# Replacements in a minibinder against Gar1

The binder covered a patch of β-strands and adjoining loops on Gar1, an H/ACA RNA-protein complex protein from a Nitrososphaeria archaeon. Valines, prolines and aromatic rings made up much of this surface, with polar and charged side chains among them. The 84-residue minibinder met it mainly through its first helix and the preceding loop.

Target sequence: MHLTRVLKTISWTIFKNTKTILFYVAPKITVSRIGILWRIVNNNLVIKCEKVPKLGEIVYDMKLKEVGIVRNVFGPVSQPFIEVKPNTNVQYSLGEVFYIVERAGR

Starting binder: MIEVVINKKTGRVVRFILYDDDGEVLIRLDRENMYLNPTASIEEQIRLFKLYASAPLGDIDDAELESAMKPIRFRYVDEAEEAQ

Backbone model:
């Protein structure tokens, strides 16, 4: 089988599909601001949110360091809050902005 | 005083109400207007309501607010009573 002849016929189809297929899907990563550290209560972070993450989502600081996980979402729908259980040995300050990282495709 | 209104058929919270010492409503959060994790225990949901309620009331000092939040009263309702 002559690979070159097959590739020429396939390469028009594969070139169309290779632009599609060789559009290698690197994971799209979107960093979204969720809100600010408003209070620390019983070693949990209470974040005043403008964007509400899901339960169990990892929360990041501005340097994309993992701070903790979302344990609760609460408060009025017009001004939501979350409670984050922080990881050990993580530093944070009142008023600090936090983020989530979203990946395309789940 | 915190009043917790619960649907007696489903066991779900219908609303939280915080009253001051004179019986006036300070905060009312109805189920349709709040984030509520229905898998959380009632005790946990009360804790979260207290956590929210302690924040935005600039007219009330912390001690008065803390005193108002100590008593907890439950009211069980059916679906016809939920709007009341």
């Amino acid at each position: 089988m002559h690979l070159t002849r097959v590739l020429k016929t396939i390469s028009w189809t594969i070139f169309k599909n290779t632009k599609t297929i060789l559009f290698y899907v690197a994971p799209k990563i979107t960093v979204s601001r969720i809100g600010i550290l408003w209070r620390i209560v019983n070693n949990n972070l209470v974040i005043k949110c403008e964007k509400v993450p899901k339960l169990g989502e990892i929360v990041y600081d501005m340097k994309l360091k993992e701070v903790g996980i979302v344990r609760n979402v609460f408060g009025p729908v017009s001004q939501p809050f979350i409670e984050v259980k922080p990881n050990t040995n993580v530093q944070y300050s009142l008023g600090e902005v936090f983020y989530i990282v979203e990946r395309a495709g789940r | 005083m915190i009043e917790v209104v619960i649907n007696k058929k489903t066991g779900r919270v219908v609303r939280f109400i915080l009253y001051d010492d004179d019986g006036e409503v300070l905060i009312r959060l109805d189920r349709e207007n709040m984030y509520l994790n229905p898998t959380a225990s009632i005790e946990e949901q009360i804790r979260l309501f207290k956590l929210y309620a302690s924040a935005p009331l600039g007219d009330i000092d912390d001690a008065e607010l803390e005193s108002a939040m100590k008593p907890i009263r439950f009211r069980y309702v059916d679906e016809a009573e939920e709007a009341q």

All structures and effects on binding were computed, not measured. Each candidate was made from the best design so far, called the working design, and compared with it.

## M34N/L51Y

Binder loop residue Met34 grazed target Gly75, Pro76 and Val77, while Leu51, in the helix, packed against target Val41, Val46 and Phe74. Replacing both was predicted to weaken binding greatly. Asn34 stayed marginal. Tyr51 gained hydrogen bonds to target Arg39 and Glu83 but lost Val46, and binder Tyr52 slipped off target Gly75. Poorer packing may have outweighed the new bonds, though either replacement could have been responsible.

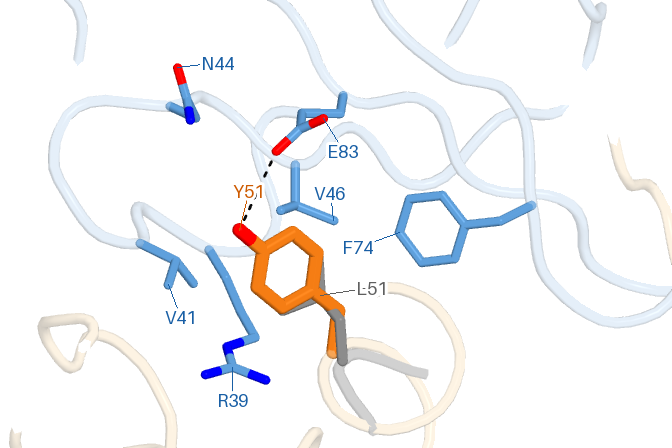
L51Y near target Arg39, Val41, Val46, Phe74 and Glu83, with the old side chain gray, the new one orange and target residues blue. Here and below, any dashes link polar atoms that lie close in one sampled model; the discussion ignores those that don't recur across predictions.

## N33M/Y35K

In the binder loop, Asn33 and Tyr35 made backbone hydrogen bonds to target Val77 and Gly75, respectively. The tyrosine also lay against target Val52, Val73, Phe74, Val77 and Pro80. This pair was predicted to weaken binding. Both backbone bonds survived, but Lys35 missed target Val52 and Pro80, suggesting that a slender, charged chain covered this nonpolar patch less well than a ring.

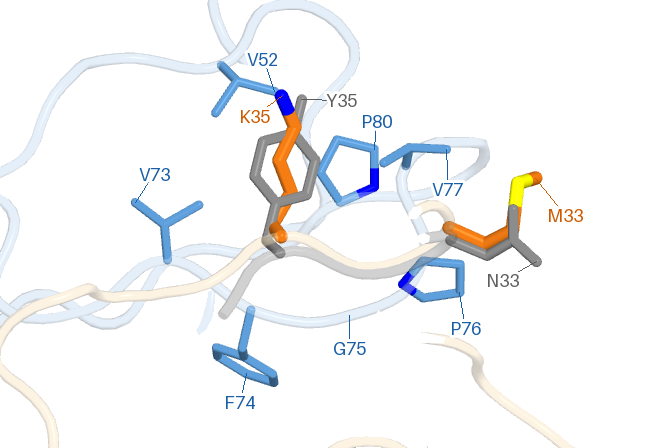
N33M/Y35K with target Val52, Val73 through Val77, and Pro80.

## G58E

Gly58, in a binder loop, had no lasting contact with the target. Glutamate here was predicted to strengthen binding, and it entered the working design. It formed a salt bridge with target Lys48, which probably helped by extending the interface.

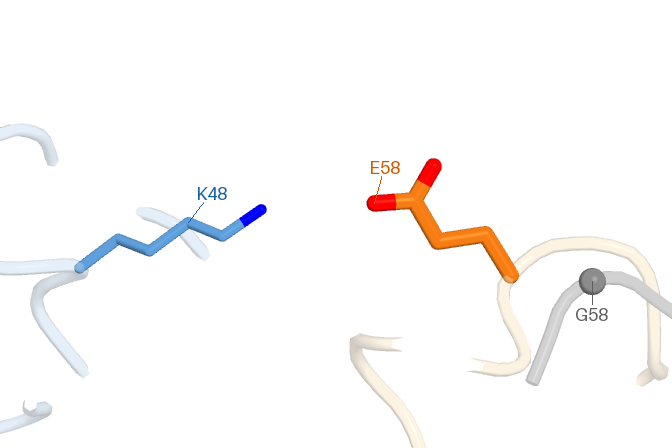
G58E beside target Lys48.

## M34Y

Binder Met34, which only brushed target Gly75, Pro76 and Val77, became tyrosine. Binding was predicted to weaken sharply. Tyr34 brushed the same residues, so the contacts did not explain the loss.

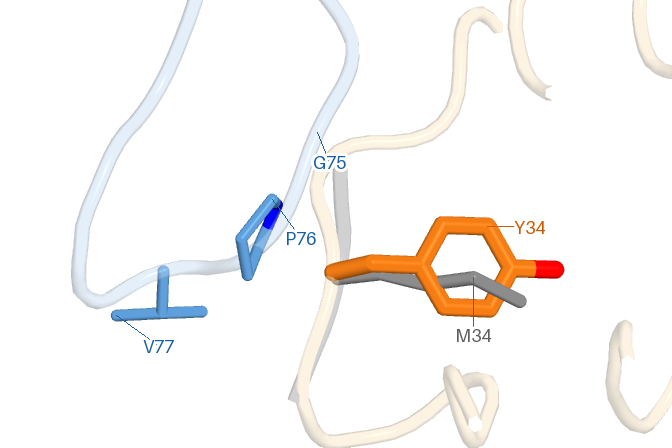
M34Y near target Gly75, Pro76 and Val77.

## L51A

In the working design, Leu51 rested on target Val46 and Phe74. Trimming it to alanine was predicted to weaken binding greatly. Ala51 kept only the phenylalanine contact, presumably because a methyl group could not span both hydrophobic partners.

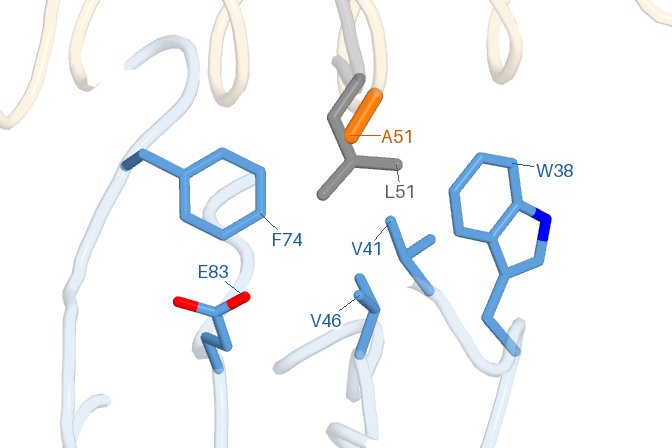
L51A with target Val41, Val46 and Phe74.

## Y52F

Tyr52 of the binder helix lay against target Phe74, Gly75, Pro76 and Phe81. Removing its hydroxyl left predicted binding about the same, and tyrosine was retained. Phe52 kept all those partners, which suggested that the ring did the work.

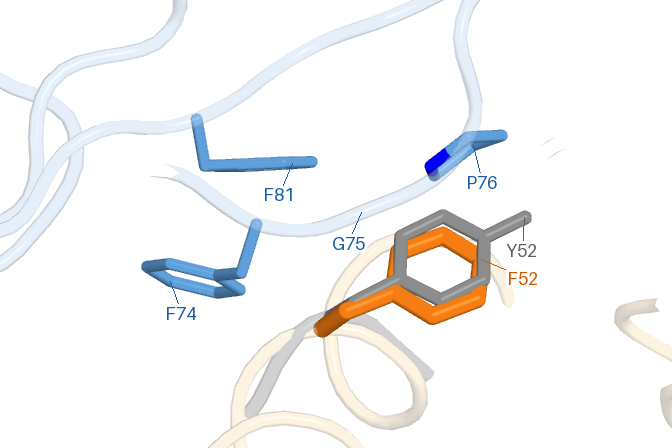
Y52F with target Phe74, Gly75, Pro76 and Phe81.

## R47K/L51A

On the binder helix, Arg47 formed a salt bridge with target Glu83, and Leu51 touched target Val46 and Phe74. The double replacement was predicted to weaken binding severely. The binder could not be placed reliably, leaving its contacts unknown. Since L51A alone had been very costly, the lysine's share was unclear.

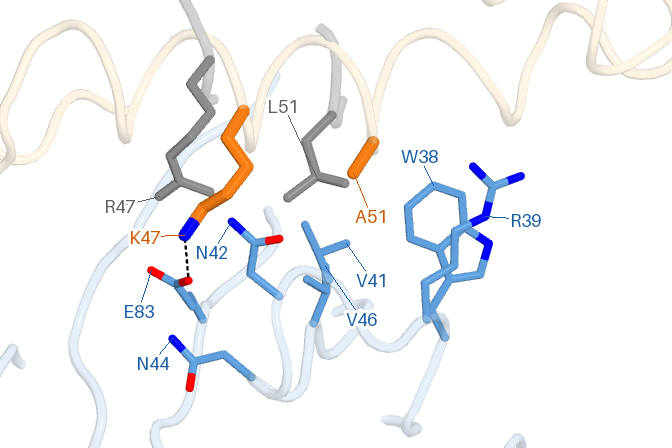
R47K/L51A near target Val41, Val46 and Glu83.

## L48A

Alanine replaced binder Leu48, a helix residue seated on target Asn72 and Phe74. The change was predicted to weaken binding greatly, and no dependable bound arrangement emerged. The leucine likely supplied hydrophobic cover that alanine was too small to provide.

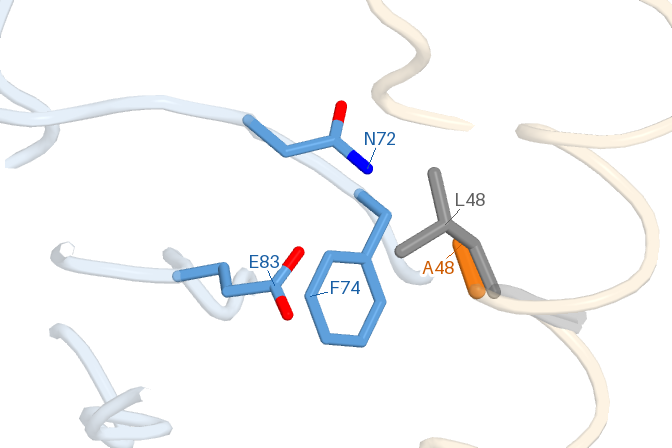
L48A with target Asn72, Phe74 and Glu83.

## R47L

This candidate put leucine in place of binder Arg47, the salt-bridge partner of target Glu83. It was predicted to weaken binding. Leu47 found no stable partner, and binder Ala55 lost its contact with target Phe81. Removal of the charge pair was the likeliest cause.

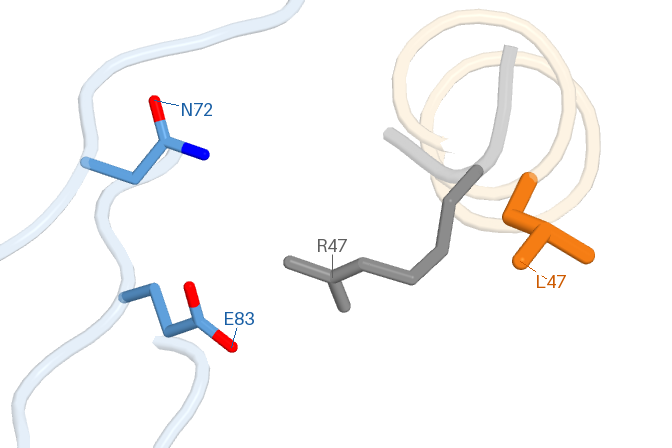
R47L near target Asn72 and Glu83.

## N33W

Binder Asn33 was hydrogen-bonded, backbone to backbone, with target Val77. Tryptophan at this position was predicted to weaken binding sharply. The bond persisted, so the contacts offered no explanation, though the loop may have accommodated a bulky ring poorly.

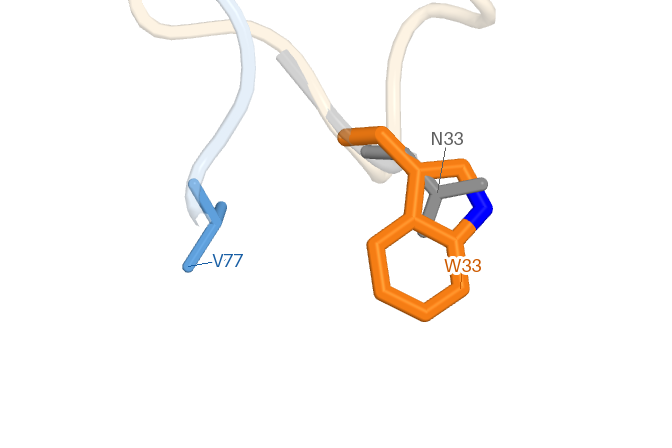
N33W beside target Val77.

## N37Y

Asn37, in the same binder loop, lightly touched target Leu55 and Asn72. With tyrosine there, binding was predicted to weaken. Tyr37 grazed target Val73 instead, an exchange too faint to give a clear reason.

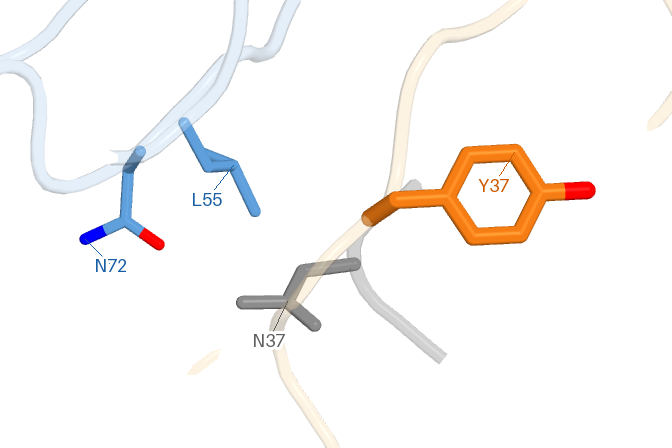
N37Y near target Leu55 and Asn72.

## L48V

Binder Leu48, lying on target Asn72 and Phe74, was shortened to valine. This was predicted to weaken binding greatly. Val48 still met target Phe74 but no longer Asn72. Shorter reach probably mattered, perhaps along with valine's poorer suitability for helices.

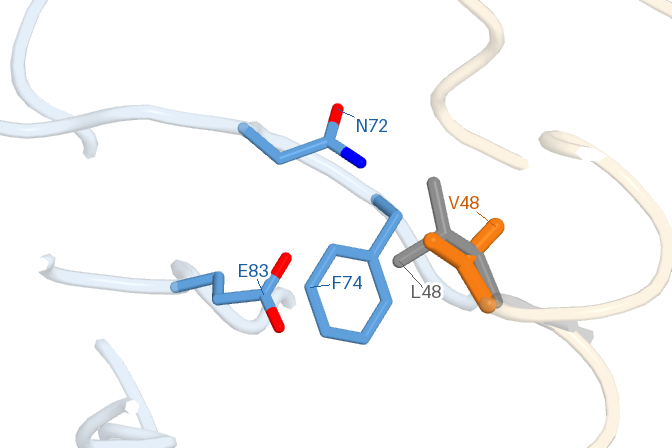
L48V with target Asn72, Phe74 and Glu83.

## A40N

Ala40, in the loop before the binder helix, made no consistent target contact. Asparagine was predicted to strengthen binding and joined G58E in the working design. Asn40 hydrogen-bonded to target Asn72, a likely benefit of replacing a methyl group with a longer, polar side chain.

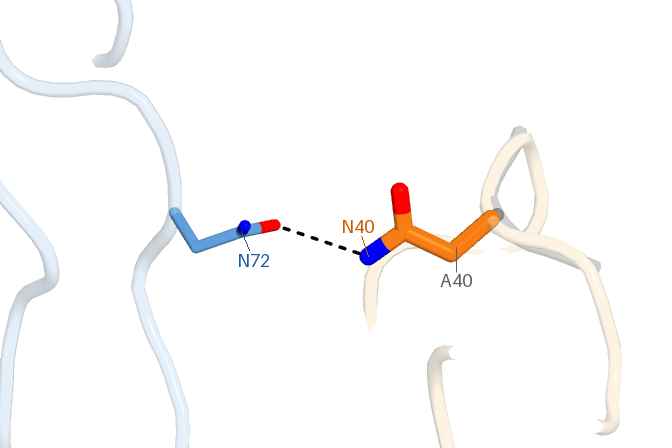
A40N beside target Asn72.

## L51F/E58R

Binder Leu51 sat against target Val46 and Phe74, while Glu58 by now only skimmed target Trp38. Together, the replacements were predicted to weaken binding severely. No trustworthy placement of the binder was found. The ring may have been too bulky, or the arginine repelled by target Lys48, but the effects could not be separated.

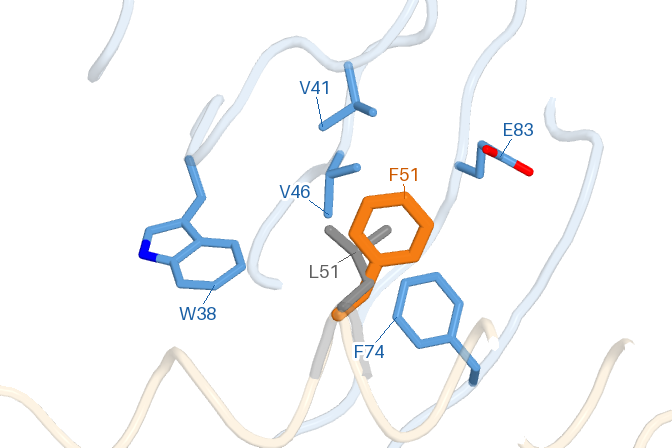
L51F with target Trp38, Val41, Val46 and Phe74.

## L51I/S54R

Along the binder helix, Leu51 contacted target Val46 and Phe74, and Ser54 hydrogen-bonded to target Arg39. This candidate was predicted to strengthen binding and became the working design. Ile51 kept the leucine's partners and added target Val41. Arg54 lay against target Trp38 and Arg39 in place of the hydrogen bond. Broader packing plausibly helped, as arginine can rest along an aromatic face, but neither replacement was tested alone.

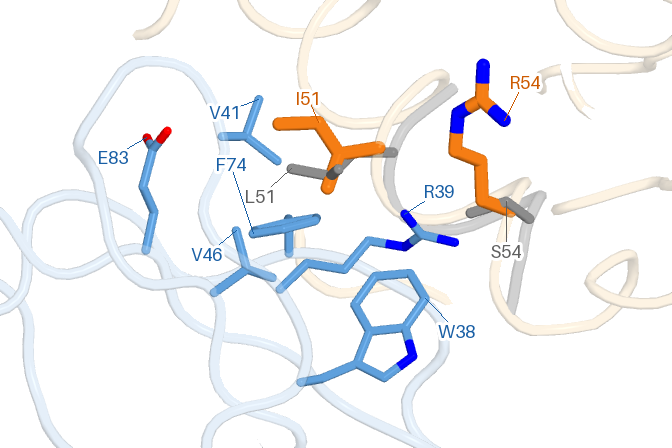
L51I/S54R with target Trp38, Arg39, Val41, Val46 and Phe74.

## L48F/Y52F

Binder Leu48 touched target Asn72 and Phe74, and binder Tyr52 covered target Phe74, Gly75, Pro76 and Phe81. Phenylalanine at both sites was predicted to weaken binding greatly. Each ring kept those partners, but binder Glu44 lost its hydrogen bond to target Asn72 and moved away from the like charge of target Glu83. Binder Ala55 also lost target Phe81. Because Y52F had been neutral earlier, extra bulk at position 48 probably disturbed the helix's fit.

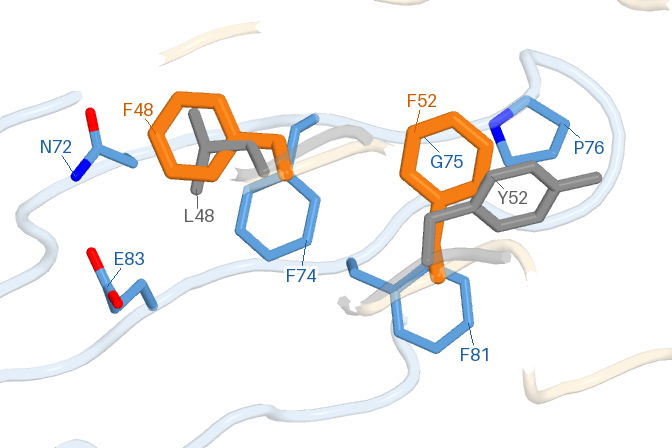
L48F/Y52F near target Asn72, Phe74, Pro76, Phe81 and Glu83.

## E79P

Binder loop residue Glu79 had no persistent contact with the target. Proline left predicted binding essentially unchanged and was not kept. It made no steady contact either, consistent with a position outside the interface.

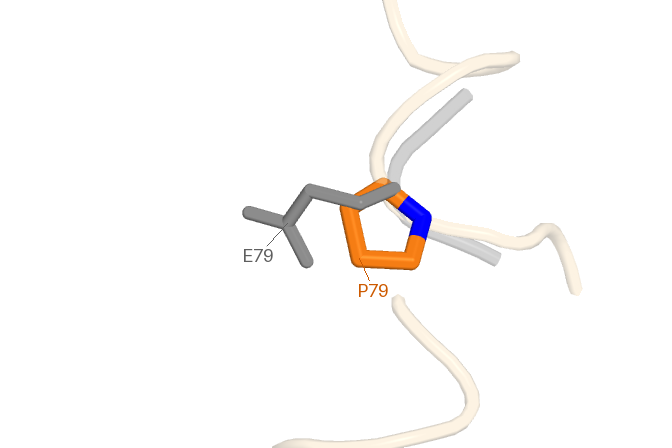
E79P, with no target residue near enough to draw.

## Final design: A40N/L51I/S54R/G58E

The best design carried these four replacements, which together were predicted to strengthen binding greatly over the start.

Final binder: MIEVVINKKTGRVVRFILYDDDGEVLIRLDRENMYLNPTNSIEEQIRLFKIYARAPLEDIDDAELESAMKPIRFRYVDEAEEAQ

Its interface was modelled with confidence. Binder Glu58 now hydrogen-bonded to target Trp38 rather than pairing with Lys48, so the earlier salt bridge was an uncertain explanation of its value.

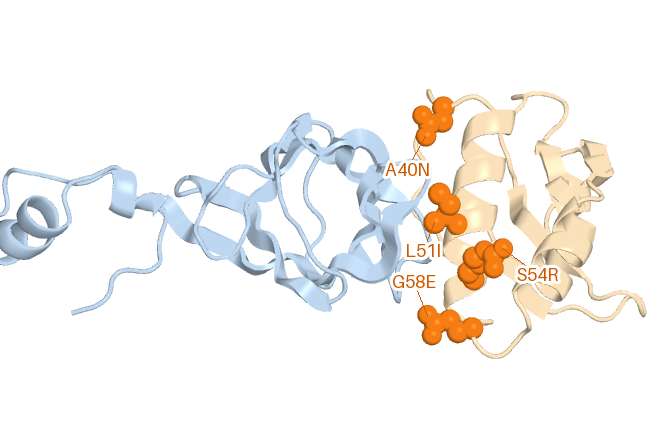
The final complex, with the target pale blue, the binder pale orange and side chains that differ from the start as orange spheres.

## What this surface favored

The predictions favored closely fitted hydrophobic side chains around target Phe74. On the binder helix, that meant leucine at 48, isoleucine or leucine at 51, and an aromatic ring at 52, with or without a hydroxyl. In the binder loop, they favored Tyr35 spread over the target's valines and Pro80, with backbone hydrogen bonds to target Gly75 and Val77.

Around this core, the preferred binder residues were polar: Arg47 opposite target Glu83, Asn40 beside target Asn72, and glutamate at 58. Binder Arg54, tested only together with Ile51, covered target Trp38.

The predictions disfavored shrinking binder position 48 or 51 and removing the charge at 47. Candidates with aromatic rings at 48 or 51 also fared badly, though each carried a second replacement. Large rings at binder loop positions 33, 34 and 37 were predicted to weaken binding even though the original side chains had little contact with the target.